# Fitting an antibody to a loop-rich site on an acyl-CoA thioesterase

How can an antibody grip a surface that mixes greasy side chains, charged arginines and exposed loop backbone? Nonpolar groups need close packing, while polar groups need partners to replace the water they lose. An acyl-CoA thioesterase from Halobacteriales poses this problem to an antibody Fv. All structures and binding effects here are computed estimates, untested by experiment.

Target sequence: MEEIFENRVRFAETDMQGIVFYGNYLTYQDETVSEYLRRIGYGYATMEAADWDVHVVGVDLDYRGQATFGDVVGNAIRVTAIGDASITYEYAAHRKPETDDEEPELLAEGTLTHVAVDAATGSPTTVPEGFREAVAGFQEEAPDR

Starting Fv: VH: EVKLVESEGGLVQPGSSMKFSCTASGFTFGNHVMAWVRQVPGKGLEWVANIYGNGGRKDYLDSLKSRFIISRDNAKNILYLQMSSLKSEDTATYYCARLSMSGAMDYWGQGTTLTVSS VL: DIVMTQSQKFMSTSVGDRVSVTCKASQNIDDDVAWYQQKPGQSPKALIYSASTRASGVPDRFTGSGSGTDFTLTINNVQSEDLAYFCQQDYTKHFTFGGGTKLEIK

Numbering runs sequentially along each chain, and binder residues carry the prefix VH or VL.

In the starting model, VH V33, Y52 and L99 pack against target F11, while CDR-H2 follows the target loop from M16 to G18. VL D31 and D32 form salt bridges with target R10, VL Y91 rests on target R8, and VL K93 and F95 meet target F69. Each variant is built on and compared with the template, the best design so far.

## VH Y52R + VL D90S

Say we engineer this pair into the binder: gain, loss or no real change? A large predicted loss.

In the template, VH Y52 of CDR-H2 packs against target F11, M16, Q17 and G18, whereas VL D90 only grazes target F69. The variant has no reliable pose. Replacing a broad aromatic ring with a flexible, charged chain is the likelier cause, though the mutations are not separated.

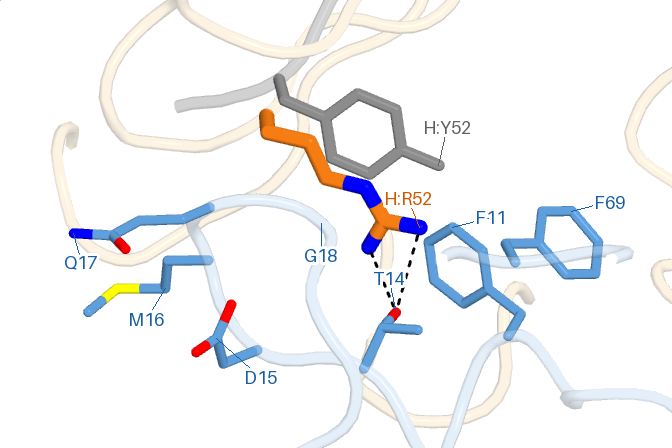
VH Y52R near target F11 and M16–G18, with the old side chain gray, the new one orange and target residues blue. These views use one predicted model apiece and draw its polar contacts as dashes; a bond that most other predictions lack is treated as absent in the text.

## VH H32M + VL D32Q + VL K93V

What do these mutations do to affinity? They are predicted to lower it.

VL Q32 in CDR-L1 barely reaches target R10, giving up the aspartate's salt bridge, although VL D30 picks one up. VL V93 still packs on target F69, and VH 32 makes no steady contact either way. VH R57 trades its hydrogen bond to the target Q17 backbone for bonds to target T68 and the F69 backbone. Lost charge at VL 32 plausibly contributes.

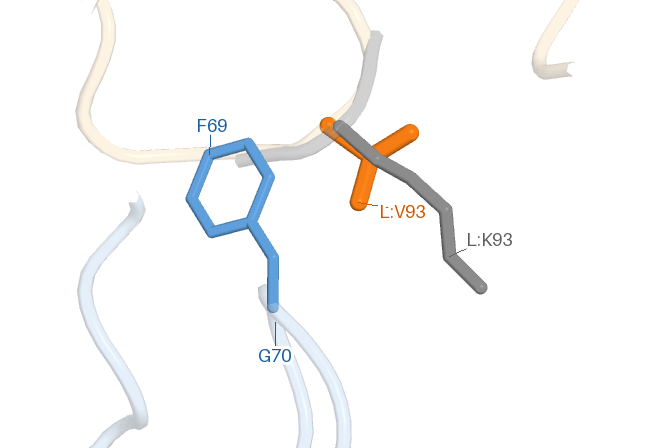
VL K93V beside target F69 and G70.

## VH Y52P + VH N54T + VL Y91F

Is this variant affinity-enhancing, affinity-reducing or neutral? Strongly affinity-reducing, by prediction.

No dependable pose emerges. The template's VH N54 hydrogen-bonds to target Q17, and VL Y91 packs on target R8. Proline removes the aromatic surface at VH 52 and constrains the backbone, while threonine offers less reach than asparagine, so CDR-H2 may no longer match the target loop.

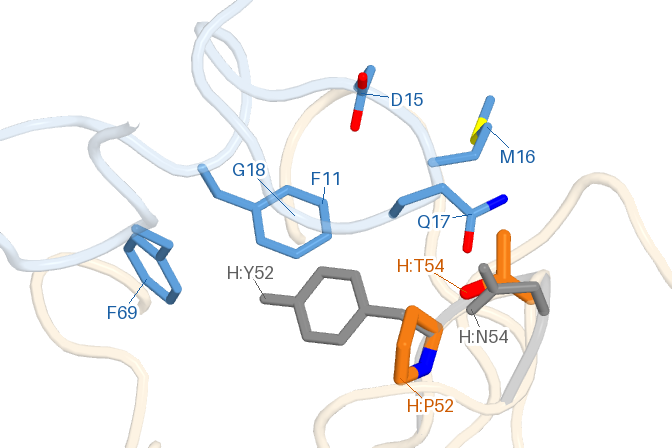
VH Y52P + N54T, overlaid on the template's pose, near target F11 and M16–G18.

## VH Y52N + VH G53T + VH S100K

How should complex formation respond? It is predicted to be strongly disfavored.

The model cannot place this variant with confidence. Asparagine is too small to replace the VH Y52 ring, and branched threonine may disturb the backbone hydrogen bond between VH G53 and target M16. VH S100K also adds charge at a position that skims nonpolar target F11. Any of these could matter.

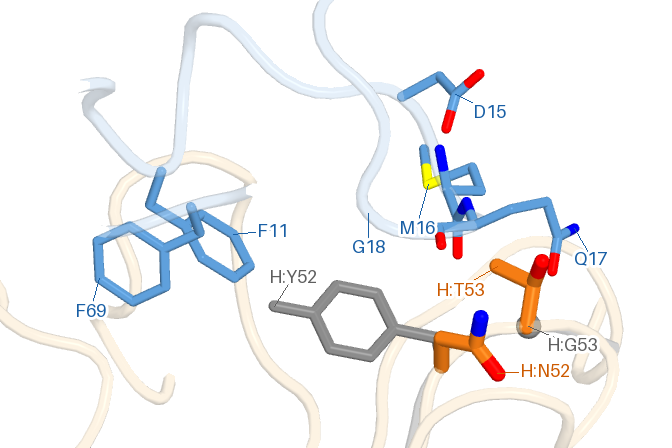
VH Y52N + G53T, overlaid on the template's pose, near target F11 and M16–G18.

## VH N31E + VH S100N + VH M101H

Does binding go down after these mutations? No, it is predicted to go up, and this variant becomes the template.

VH E31 in CDR-H1 packs on target M16, which asparagine only brushed. In CDR-H3, VH H101 turns methionine's glancing contact into packing on target A12 and a hydrogen bond to its backbone. VH N100 remains marginal, and VL F95 gains contact with target F11. Longer reach at VH 31 and a polar ring at VH 101 may both help.

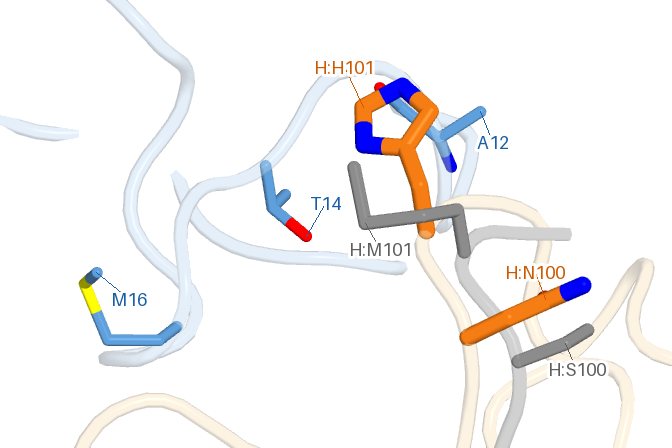
VH M101H + S100N near target A12, T14 and M16.

## VH S102Y + VL D90I

Is this variant worth synthesizing for tighter binding? Probably yes: predicted binding improves, and both mutations join the template.

VH Y102 in CDR-H3 packs on target A12, which serine scarcely touched. VL I90, like the aspartate before it, only skims target F11 and F69. Added ring surface and the removal of a charge near these phenylalanines are both reasonable explanations.

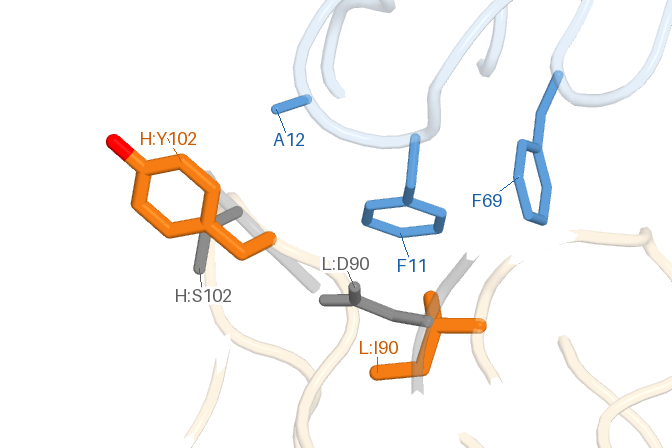
VH S102Y + VL D90I near target F11, A12 and F69.

## VH G53Y + VH R57K + VL Y91F

With these mutations built in, should we expect gain, loss or no real change? The prediction is a loss.

VH Y53 packs on target M16 and G18, but glycine's backbone hydrogen bond disappears, and VH Y52 loses target F11, M16 and Q17. The new ring may displace its neighbor. VH K57 keeps target T68 but lacks arginine's bond to the Q17 backbone and its packing on I19. VL F91 still meets target R8. New contacts from VL T92 to target R8 and VL K93 to target E98 apparently cannot compensate.

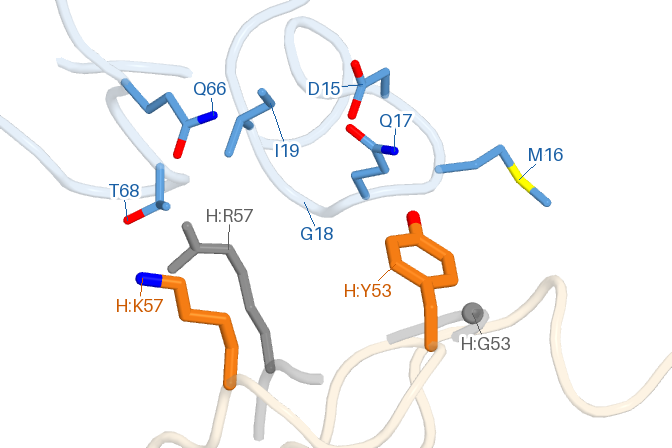
VH R57K + G53Y near target M16–I19 and T68.

## VL D32E + VL A55Q

What happens to affinity here? Nothing meaningful; predicted affinity holds steady, and the template stays.

VL E32 keeps the salt bridge to target R10 and adds packing. VL D30 gains a bridge to that arginine as VL D31 loses one, suggesting that the acidic loop simply swaps partners. VL 55 in CDR-L2 has no steady contact before or after.

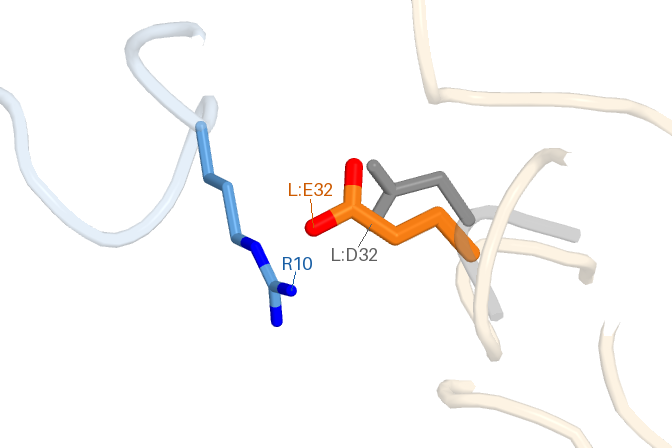
VL D32E beside target R10.

## VH H32Y + VL D32E

Would you classify this variant as enhancing, reducing or neutral? It is predicted to be neutral and is not carried forward.

Glutamate again preserves the bridge to target R10, with VL D30 taking over from VL D31. Neither histidine nor tyrosine at VH 32 engages the target consistently, so the larger ring seems to have nothing to grip.

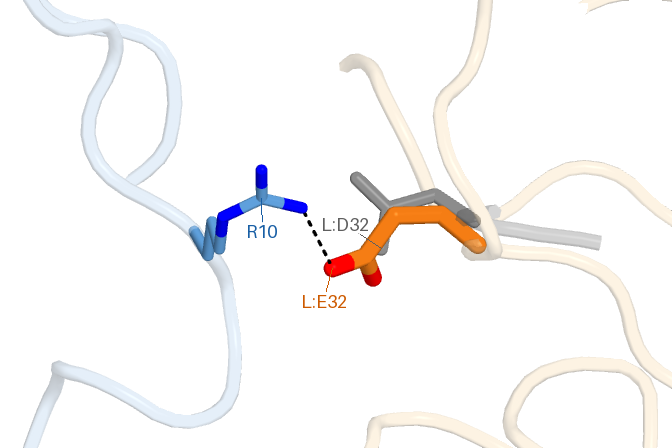
VL D32E next to target R10.

## VH H101V + VL D32Y + VL K93F

What would you predict for complex formation? It is heavily disfavored in the model.

No credible pose is found. Valine's side chain cannot hydrogen-bond to the target A12 backbone, tyrosine cannot form a salt bridge with target R10, and phenylalanine brings a rigid ring to where VL K93 lay against target F69. The lost polar pairings may outweigh any added nonpolar surface.

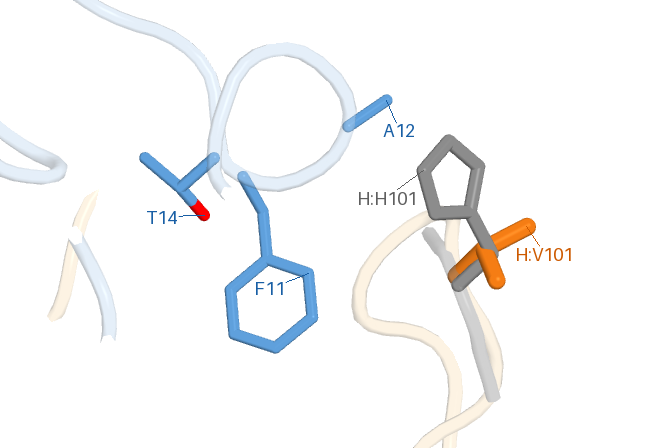
VH H101V near target F11, A12 and T14.

## VH Y52W + VH G103S

After this pair, does binding go down? Yes, predicted binding falls sharply.

VH W52 retains target F11, Q17 and G18 but loses M16. VH S103 in CDR-H3 packs on target F11, which glycine hardly touched. These modest contact changes do not explain so large a drop; crowding around target F11 is one possibility.

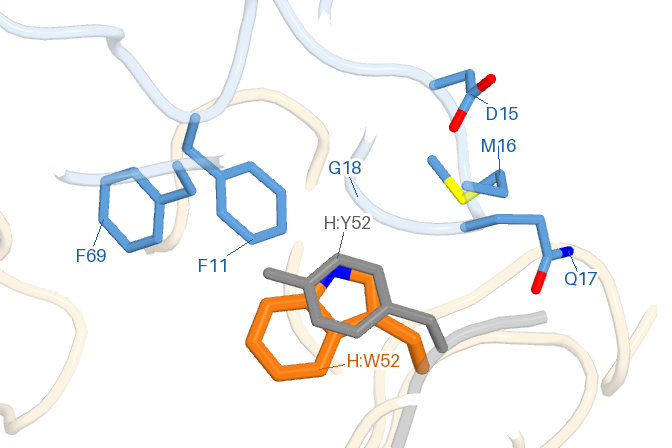
VH Y52W near target F11 and M16–G18.

## VH Y52A + VH R57D

If tighter binding is the goal, is this one worth making? No, it is predicted to bind far more weakly.

VH A52 keeps only target Q17 among tyrosine's partners. VH D57 barely reaches target T68, losing arginine's packing and its hydrogen bond to the Q17 backbone. Both shorter side chains probably leave the target loop poorly supported.

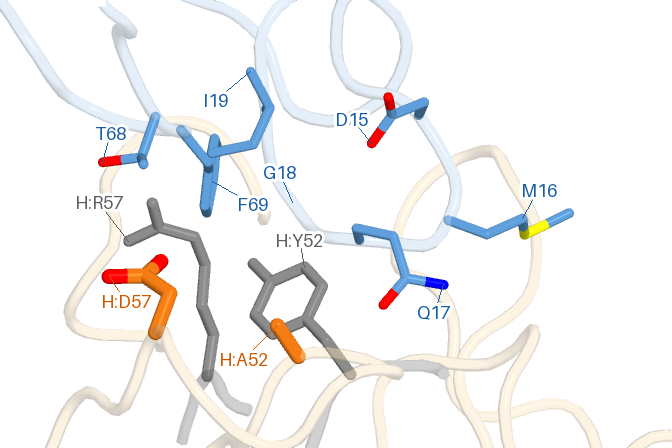
VH Y52A + R57D near target M16–I19 and T68.

## VH G30S + VL D32E + VL A55L

Suppose we introduce these mutations: gain, loss or no real change? No real change is predicted, so the template stands.

VL E32 now bridges target R8 as well as R10, but VL D31 loses its bridge to R10, which may cancel any benefit. VH S30 only brushes target M16 and Q17, and VL L55 makes no lasting contact.

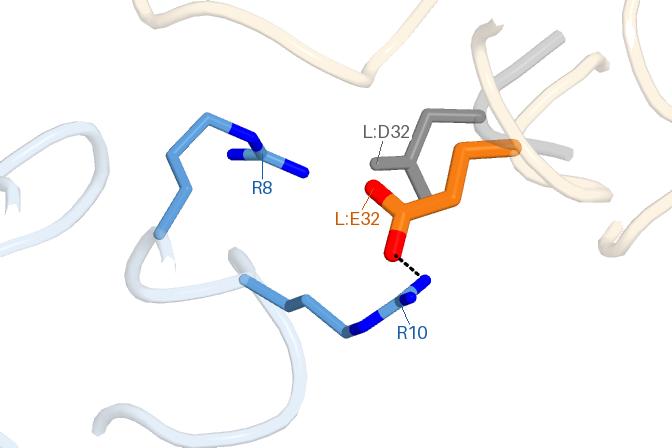
VL D32E with target R8 and R10.

## VH G103L + VL Y91K

What does this pair do to affinity? It lowers predicted affinity greatly.

The variant yields no trustworthy pose. Leucine adds bulk where VH G103 sat near target F11, and lysine replaces the CDR-L3 ring on target R8 with a like charge. Crowding, repulsion or both could be responsible.

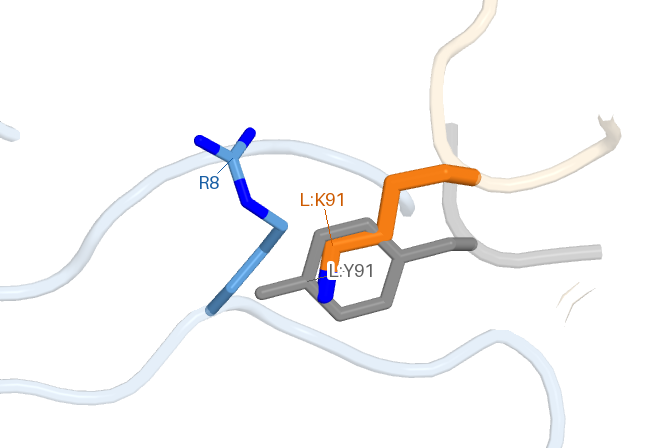
VL Y91K beside target R8.

## VH E31V + VH N54Q + VH N100G

Is this combination enhancing, reducing or neutral? It is predicted to reduce affinity.

VH V31 still packs on target M16, but VH Q54 loses asparagine's hydrogen bonds to target Q17, suggesting that the longer amide fits poorly. VH G100 remains peripheral, yet neighboring VH H101 loses its bond to the target A12 backbone, perhaps because glycine loosens the loop.

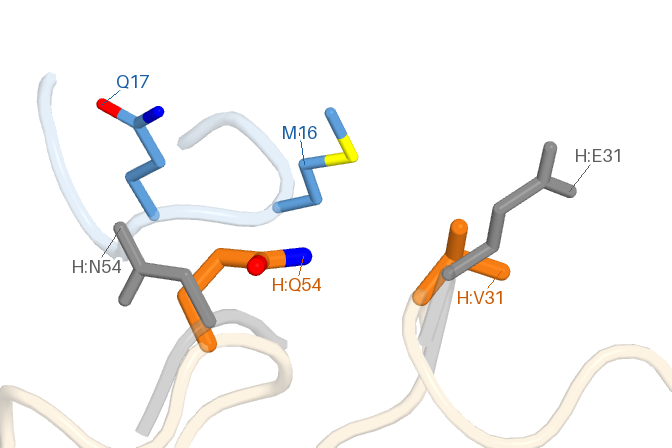
VH N54Q + E31V near target M16 and Q17.

## What this target asks of a binder

The best design carries VH N31E + S100N + M101H + S102Y and VL D90I. It is predicted to bind better than the starting Fv, with moderate confidence in the modeled interface.

Final Fv: VH: EVKLVESEGGLVQPGSSMKFSCTASGFTFGEHVMAWVRQVPGKGLEWVANIYGNGGRKDYLDSLKSRFIISRDNAKNILYLQMSSLKSEDTATYYCARLNHYGAMDYWGQGTTLTVSS VL: DIVMTQSQKFMSTSVGDRVSVTCKASQNIDDDVAWYQQKPGQSPKALIYSASTRASGVPDRFTGSGSGTDFTLTINNVQSEDLAYFCQQIYTKHFTFGGGTKLEIK

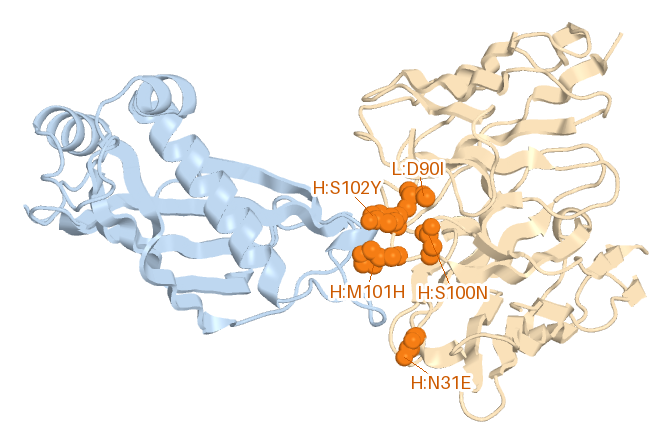
The final complex, with the target pale blue, the binder pale orange and side chains that differ from the start as orange spheres.

Because mutations always came in groups, single-position preferences are inferences. The predictions favor keeping CDR-H2 intact: tyrosine at VH 52 across target F11 and M16–G18, glycine at VH 53 against the M16 backbone, asparagine at VH 54 for Q17, and arginine at VH 57 reaching the Q17 backbone, I19 and T68. Every variant replacing VH Y52 fares far worse, even with tryptophan.

Around target F11 and A12, the models favor nonpolar packing from VH V33, VH L99 and VL F95, a hydrogen-bonding histidine at VH 101, tyrosine at VH 102 and glycine at VH 103. VH E31 covers target M16, while uncharged VL I90 sits near target F69, on which VL K93 and F95 pack. Target R10 appears to want an acid at VL 32, either aspartate or glutamate, and target R8 a ring at VL 91.

The predictions argue against adding bulk at the VH 53 and 103 glycines, sacrificing polar pairings for greasy surface, or placing a positive charge against target R8. They offer little reason to vary VH 32 or VL 55, which make no steady contact with the target.